Nanobody substitutions against TcrA

The target was the transcriptional regulatory protein TcrA from Gimesia panareensis, possibly a single domain of it.

Target sequence: MTTKNNQRPLSKLDDYRVLLVEDDPDSQRQITHYLEQAGANVFVVDNGQAAINMALEATQNGFQFEIILMDIEMPGLTGFEAASQLRSEGYKGNIIAFTAYEEKYCREQSLRAGCDEFISKLANRETILEVIRNHSFQQYLKQRMNRVAKTFFNLD

Starting nanobody, numbered sequentially along the chain: EVQLQASGGGFVQPGGSLRLSCAASGSTSSLYYVGWFRQAPGKEREFVSAIPWSGGDRSYYADSVKGRFTISRDNSKNTVYLQMNSLRAEDTATYYCAPLGGSYPRGSYGYWGQGTQVTVSS

In silico complex, binder last:
């Protein structure tokens, strides 16, 4: 029994599976700490190719991430390129761009690459958690609609 | 190229225990995680547990096995273990270990192998 009565960290991500794509070890540790304190299960990879492999292999084997938190500026395959490739391979999960940039340009490029949203790396802990939670709810709604369509129209 | 081979399955009574082994060989430096998965006849393959190949000790579990199964790693033997306690009939399946999220080109790691059968029956 925990010492807290029905209380969770400020933003709850209980049992969320998050893929953090981040090449900087200090950023990896800080963000992982935020997410785990909120109850999430965090997987970490440090490049775009590993992100593609992780997301697609997991999905094919019944292991779906609620969110991919994708660092845009990585050596080699960029976060935009990784997101674009994931979408071209049929990945339907939520991808949130994770960037140090604050401008509209980065949001527009993220959406064109196939990201669902972006978070500034300068955002505080609660803002990061809130964006993740909001987009996980949107994915739930999309999946619910797919089940309804399959039931009524025998569609995948 | 990396190869993972699962072993250690068998027959066990409900409430019993088994330990599975996943031996890695080849280009193991390309591994990020090793995952355990299982598939019962007529069912889709499902996630059981995962552990980082190096770097960390954070382990992940499916809700259905949390508290009963423990994943661990022995770096000196290039082997990942799955200790399964308090086994139930619904744990009966073929268990596989596989790479998860390595830095290899997509589609280049080997097949999941034959797996190892775990049968829980009174």
């Amino acid at each position: 029994m925990t010492t807290k009565n029905n209380q969770r960290p400020l933003s709850k991500l209980d049992d969320y599976r998050v893929l953090l794509v981040e090449d900087d070890p200090d950023s990896q540790r800080q963000i992982t700490h935020y997410l785990e304190q909120a109850g999430a299960n965090v997987f970490v990879v440090d490049n775009g190719q590993a992100a593609i492999n992780m997301a697609l292999e997991a999905t094919q084997n019944g292991f779906q991430f609620e969110i991919i938190l994708m660092d845009i500026e990585m050596p080699g395959l960029t976060g935009f390129e990784a997101a674009s490739q994931l979408r071209s391979e049929g990945y339907k999960g939520n991808i949130i761009a994770f960037t140090a940039y604050e401008e509209k340009y980065c949001r527009e490029q993220s959406l064109r690459a196939g990201c669902d949203e972006f978070i500034s790396k300068l955002a505080n802990r609660e803002t990061i958690l809130e964006v993740i939670r909001n987009h996980s709810f949107q994915q739930y709604l999309k999946q619910r609609m797919n089940r309804v369509a399959k039931t009524f129209f025998n569609l995948d | 190229e990396v190869q993972l081979q699962a072993s250690g399955g068998g027959f066990v009574q409900p409430g019993g225990s088994l330990r599975l082994s996943c031996a890695a060989s080849g280009s193991t430096s390309s591994l990020y995680y090793v995952g355990w998965f299982r598939q019962a006849p007529g069912k889709e393959r499902e996630f059981v547990s995962a552990i980082p190949w190096s770097g960390g000790d954070r382990s992940y579990y499916a809700d259905s096995v949390k508290g009963r199964f423990t994943i661990s790693r022995d770096n000196s033997k290039n082997t990942v273990y799955l200790q399964m306690n308090s086994l139930r009939a619904e744990d009966t399946a073929t268990y596989y270990c596989a790479p998860l999220g390595g830095s290899y080109p997509r589609g280049s790691y080997g097949y999941w192998g034959q797996g190892t059968q775990v049968t829980v029956s009174s």

Nothing was assayed; all structures and effects on binding were predicted by a model.

1. With L100W/G102A/Y109R, all in CDR3, binding was expected to increase relative to the starting design. L100 had rested against target M54, A58 and F63. The larger tryptophan kept these contacts, reached target F43 and E57, and donated a hydrogen bond to the M54 backbone. A102 retained the backbone hydrogen bond to target N53, and R109 only grazed target N53 and E57. Binder A50 and Y104 lost their packing against target F43 and N53, respectively. Fuller coverage of the hydrophobic patch was a plausible cause, although no substitution was tested alone. This variant became the incumbent.

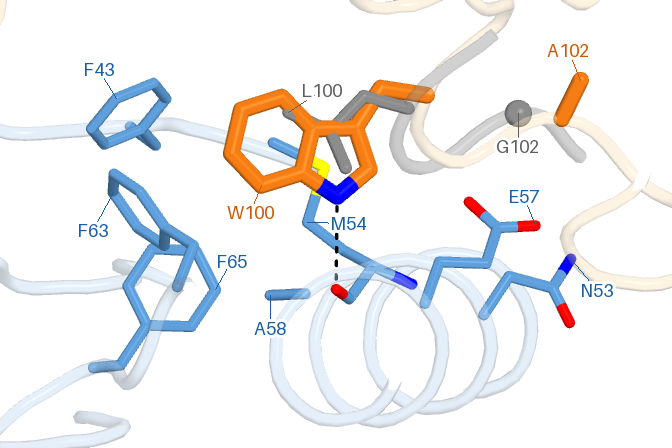
L100W and G102A beside target F43, N53, M54, A58 and F63, with old side chains in gray, new ones in orange and target residues in blue. Dashes in these pictures mark polar contacts in a single prediction; some don't hold up in repeat predictions, and the text doesn't count them.

2. S103T/S108G, compared with the incumbent, was predicted to leave affinity about the same. In CDR3, S103 had skimmed target Q49 and N53, whereas threonine, with its extra methyl group, packed against Q49. G108 came just within reach of target E57, and binder R109 settled against target N53. These small additions brought no clear benefit, and the incumbent stayed.

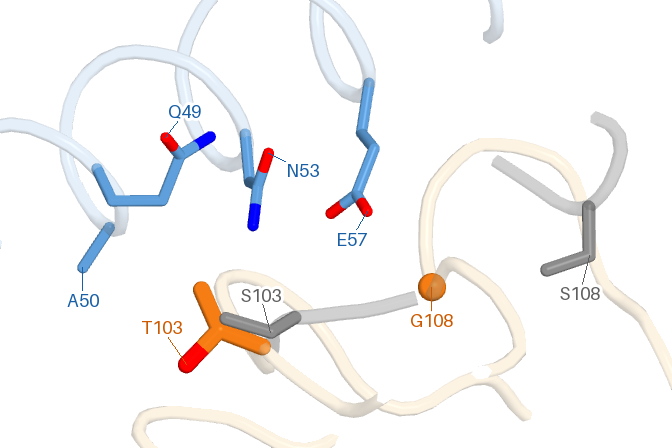
S103T and S108G with target Q49, A50, N53 and E57.

3. For Y32R/G101M/A102Q, the computed verdict was a large loss. Y32 in CDR1 had lain against target V45, D46 and A50 and hydrogen-bonded to D46 and N47. G101 and A102 had bonded through their backbones to target E57 and N53. The variant could not be placed reliably, so its contacts were unknown. Losing the ring or crowding the close approach of CDR3 could each have been responsible.

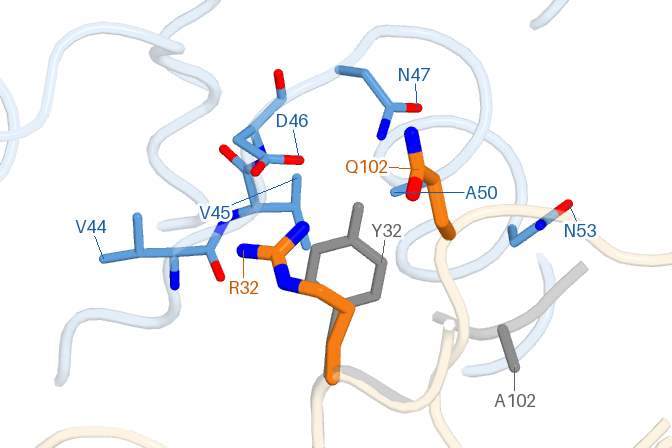
Y32R and A102Q, laid onto the incumbent's pose, near target V45, D46, N47 and N53.

4. Under P99V/G110N, modelled affinity moved sharply downward. Both original CDR3 residues had only brushed target E57, and no dependable pose emerged for the variant. Such light contacts did not explain the result. Proline restricts the backbone and glycine permits unusual turns, so either may have helped shape the loop.

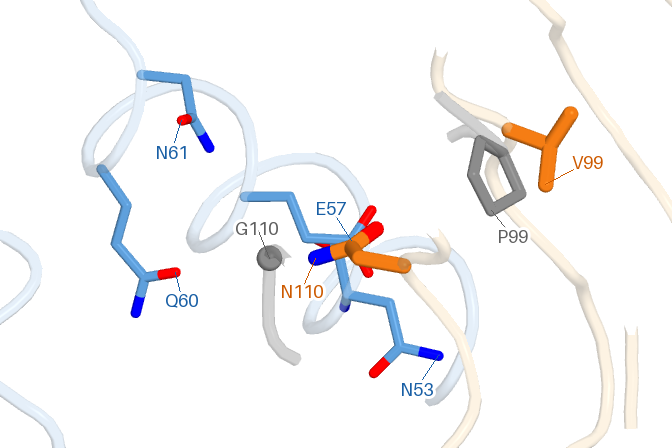
P99V and G110N, overlaid on the incumbent's pose, with target N53, E57, Q60 and N61.

5. What W100F/A102G/R109Y did to predicted binding was weaken it. Phenylalanine still covered target F43, M54, A58 and F63, but lost the E57 contact and, lacking a ring NH, the bond to the M54 backbone. G102 kept its bond to target N53, and Y109 leaned on target E57. Binder A50 and Y104 regained their packing, and S103 bonded to target N47, without making up the difference. The result fitted a role for tryptophan but did not isolate it.

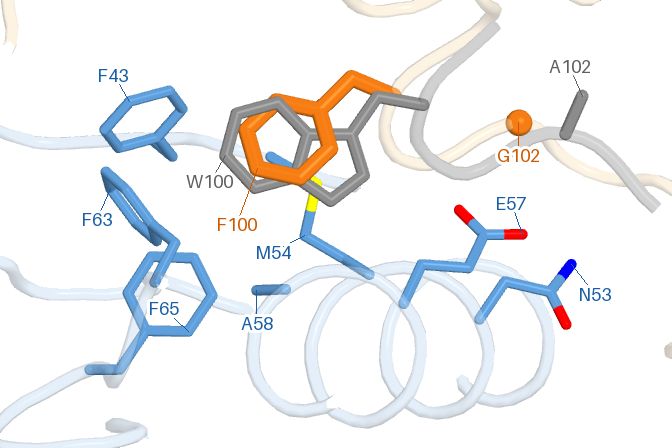
W100F and A102G with target F43, N53, M54, E57 and F63.

6. With S54G/A102G/R109Y, binding was expected to decrease relative to the incumbent. Binder position 54 in CDR2 had no lasting contact before or after. G102 still bonded to target N53, Y109 only grazed target E57, and W100 lost its packing there. A102G and R109Y had now appeared together in two losses. One possible reason was that glycine made the loop beside W100 too flexible.

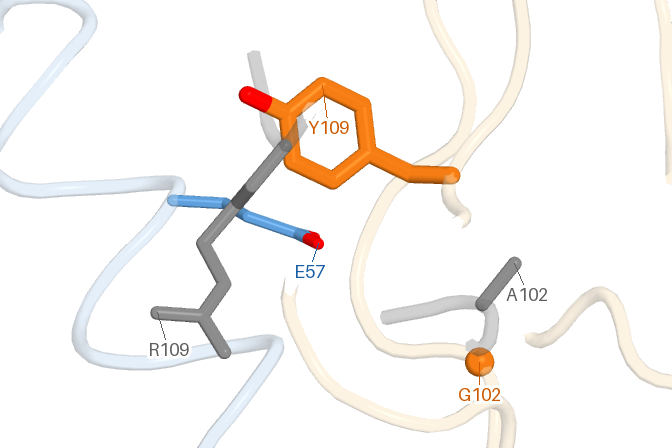
R109Y and A102G near target E57, with the incumbent laid onto the variant's pose.

7. S30G/L31N/R109Y was predicted to roughly preserve the incumbent's affinity. In CDR1, position 30 stayed out of contact, while N31 gained a hydrogen bond to target D46. Neighbouring Y32 lost its own bond to that residue and its packing on target V45 and D46, which suggested an even trade. Y109 gave up the light contacts of arginine. The incumbent was retained.

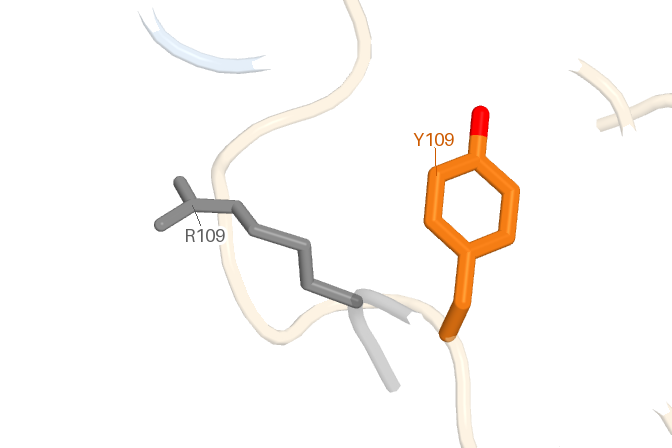
R109Y, with the incumbent laid onto the variant's pose and no target residue near enough to draw.

8. For S30G/S103T, the computed verdict was neutral. Neither residue at binder position 30 engaged the target, and T103 skimmed target Q49 and N53 just as serine had. With the contacts essentially unchanged, the incumbent stayed.

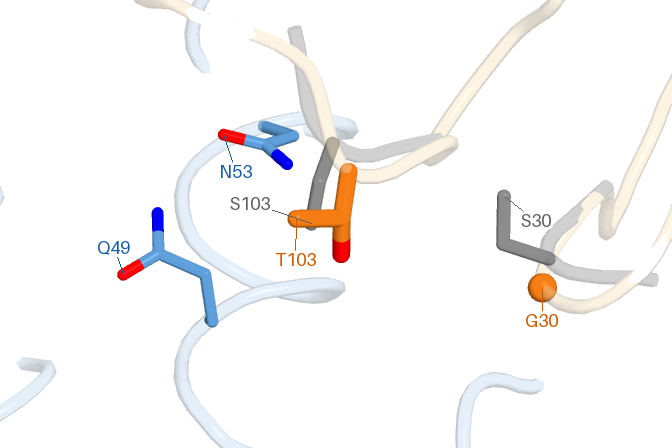
S103T and S30G, shown with target Q49 and N53.

9. Under Y33H/G101I/A102L, predicted affinity fell steeply. Y33 in CDR1 had packed against target F43 and M54 and bonded to the V44 backbone. No reliable pose was found. Histidine's shorter reach may have broken that arrangement, or the branched side chains at 101 and 102 may have pushed CDR3 away from target E57 and N53.

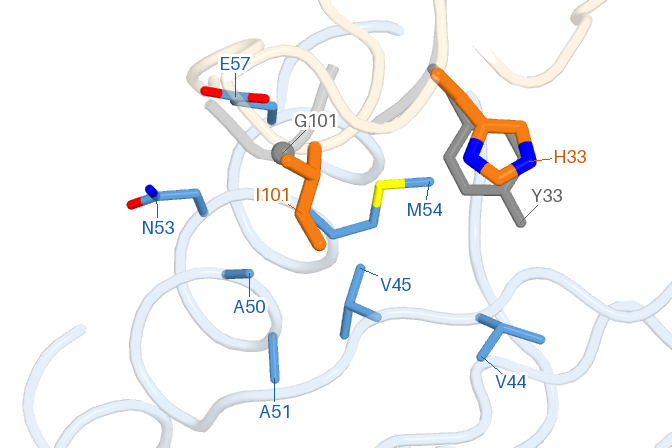
G101I and Y33H, laid onto the incumbent's pose, with target V44, N53, M54 and E57.

10. The modelled effect of W100F/S103L was to weaken binding. F100 touched the same target residues as tryptophan but lacked the hydrogen bond to the M54 backbone. L103 exchanged serine's light contacts for packing against target A50. As in variant 5, the missing bond was a reasonable suspect, though leucine could also have contributed.

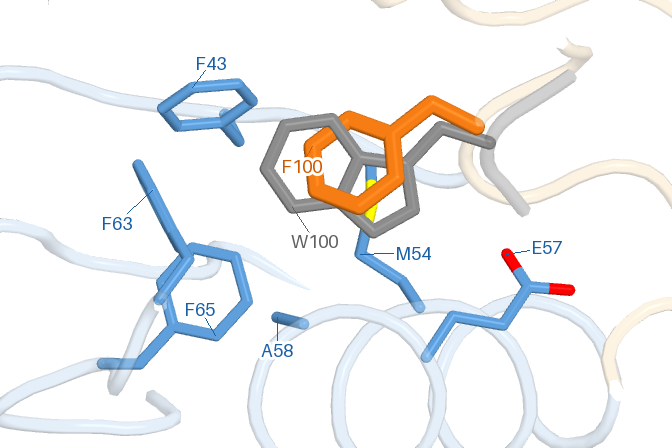
W100F among target F43, M54, E57, A58, F63 and F65.

11. With Y33D/G101A/R109L, binding was expected to decrease greatly. The variant had no trustworthy pose. Aspartate replaced a ring with a short, charged group at a position facing the hydrophobic target residues F43 and M54. Even alanine at 101 might have disturbed the backbone bond to target E57, while R109 had offered little contact to lose.

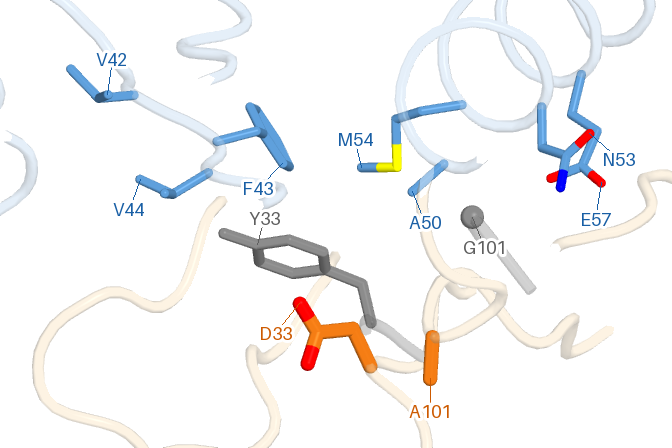
Y33D and G101A, overlaid on the incumbent's pose, near target F43, V44, M54 and E57.

12. L31I/S103T/R109Y was predicted to keep affinity near that of the incumbent, which remained in place. I31 stayed clear of the target, and T103 only brushed target Q49 and N53. Y109 found target Q60, while framework R45 lost a hydrogen bond to target N61. Together with variant 7, this suggested that R109Y was tolerated at this stage.

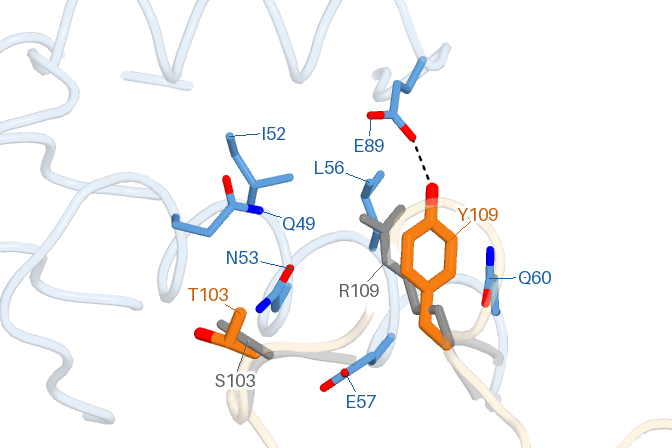
R109Y and S103T with target Q49, N53, E57 and Q60.

13. For G56D/S103T/S108G, the computed verdict was a gain. T103 packed against target Q49 and A50, closer contact than serine had made, and G108 lightly touched target N53. Only G56D in CDR2 separated this design from the neutral variant 2, which pointed to the aspartate in this background. Yet binder position 56 had no steady contact in either form, so any effect was presumably indirect. All three substitutions entered the incumbent.

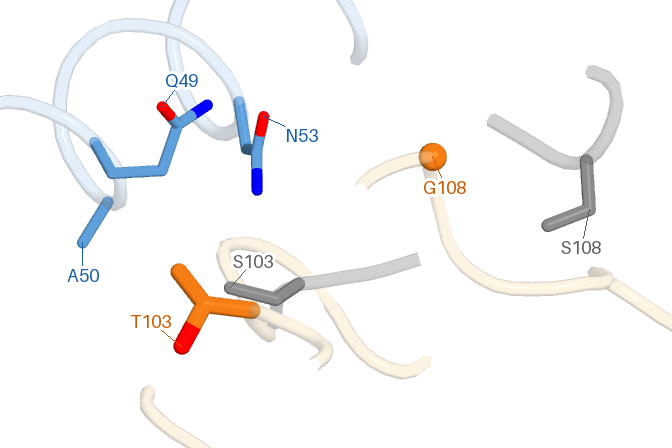
S103T and S108G beside target Q49, A50 and N53.

14. Under Y33R/A50S/R58G, modelled affinity dropped far below the incumbent's. In CDR2, R58 had formed a salt bridge with target E36, and binder A50 had just reached target F43. The variant could not be positioned with confidence. Removing the salt bridge and replacing the Y33 ring with a charged chain were both likely costs.

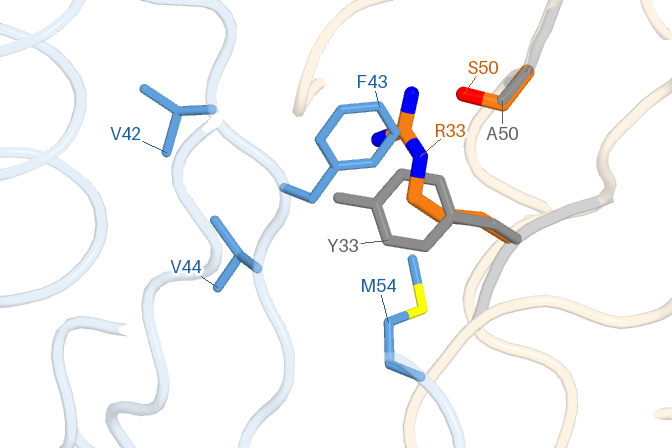
Y33R and A50S, laid onto the incumbent's pose, with target V42, F43, V44 and M54.

15. What S30G/Y111K did to predicted binding was strengthen it. Neither position, in CDR1 and CDR3 respectively, held a steady contact before or after, but binder G108 gained a backbone hydrogen bond to target N53. S30G had appeared in two neutral variants, so a shift of CDR3 caused by K111 was possible but unproven. Both substitutions were carried forward.

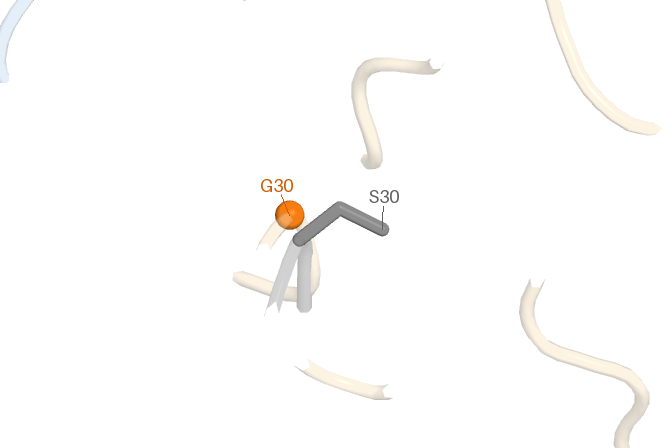
S30G, with no target residue close enough to be shown.

16. With W100F/G101K/R109K, binding was expected to decrease sharply. In the incumbent, W100 now also reached target F65, and R109 lay against target N53 and E57 with a salt bridge to E89. No dependable pose emerged. The loss exceeded those of the earlier W100F variants, which suggested that lysine crowded position 101 or was a poor stand-in for arginine at 109.

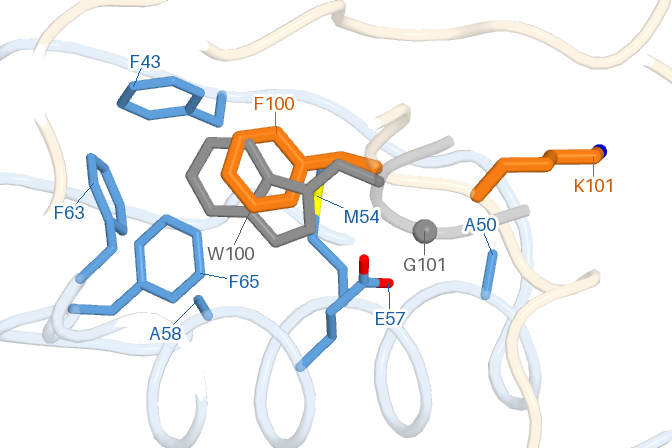
W100F and G101K with target F43, M54, E57, F63 and F65.

17. Y33D/A50K/A102D, compared with the incumbent, was predicted to reduce affinity greatly. The new contacts could not be determined. Two charges had been introduced at positions facing target F43, where they would probably be costly to bury. A third replaced the small residue whose backbone bonded to target N53.

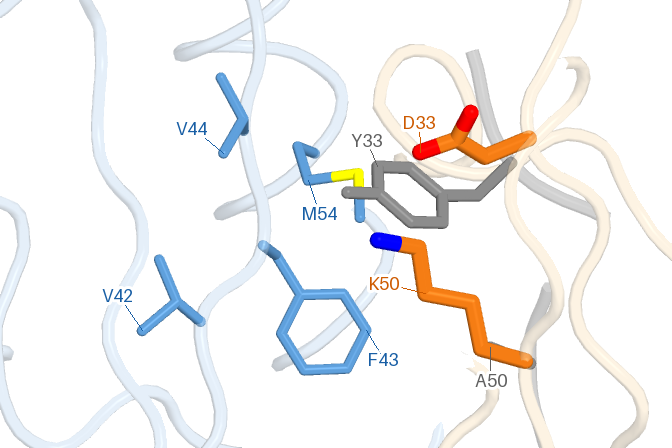
Y33D and A50K, overlaid on the incumbent's pose, near target V42, F43, V44 and M54.

18. For Y33M/R58L/T103N, the computed verdict was a large loss, with no reliable pose. Methionine was hydrophobic but lacked tyrosine's ring and its hydroxyl for bonding to target V44. Leucine could not form the salt bridge with target E36, and asparagine lacked the methyl group of T103, which had sat against target Q49 and A50. Their shares in the loss could not be separated.

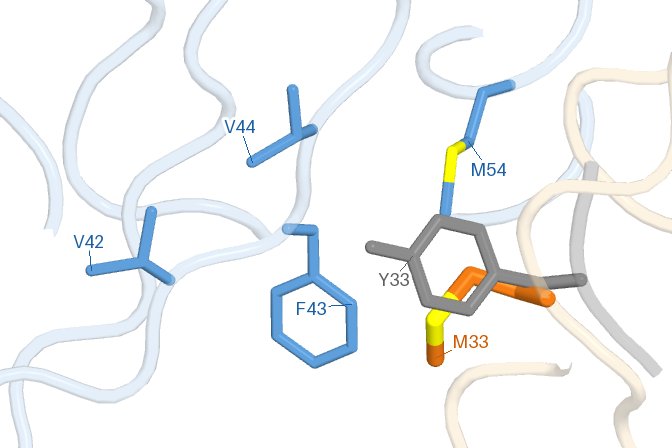
Y33M with target V42, F43, V44 and M54.

The best design was variant 15, which carried S30G/G56D/L100W/G102A/S103T/S108G/Y109R/Y111K. It was predicted to bind far better than the starting design, and its interface was modelled with confidence.

Final sequence: EVQLQASGGGFVQPGGSLRLSCAASGSTSGLYYVGWFRQAPGKEREFVSAIPWSGDDRSYYADSVKGRFTISRDNSKNTVYLQMNSLRAEDTATYYCAPWGATYPRGGRGKWGQGTQVTVSS

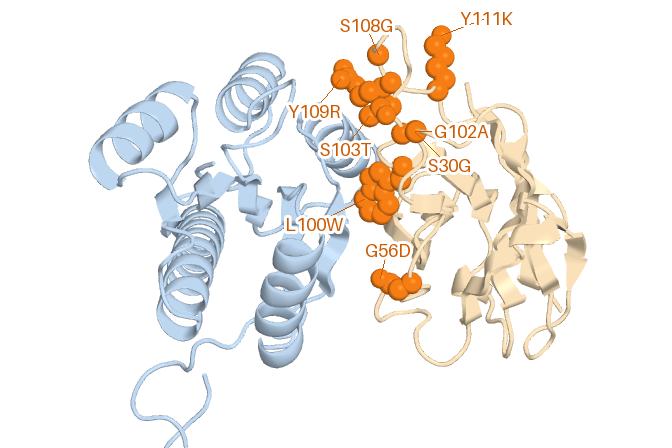
The final complex, with the target in pale blue, the binder in pale orange and side chains that differ from the start as orange spheres.

The predictions favored aromatic coverage of the target's hydrophobic patch around F43, M54 and F63. Binder W100 and Y33 each combined ring packing with a hydrogen bond to the target backbone, and framework F47 and Y60 extended the coverage. Around this core, the favored design held Y32 against target D46 and N47, paired R58 and R109 with target E36 and E89, and set F37, R45 and W112 against target N61. Small residues at binder positions 101, 102 and 108 bonded through their backbones to target E57 and N53, with T103 packed nearby. Binder G30, D56 and K111 accompanied gains without steady contacts of their own.

The predictions disfavored every variant that replaced binder Y32, Y33, R58, W100 or G101, enlarged A102, or changed P99 and G110, although each of these was tested only alongside other substitutions. Overall, they favored hydrogen-bonding aromatics on the hydrophobic patch, charges kept away from it, arginines facing the target's glutamates, and little bulk where the CDR3 backbone met the target helix.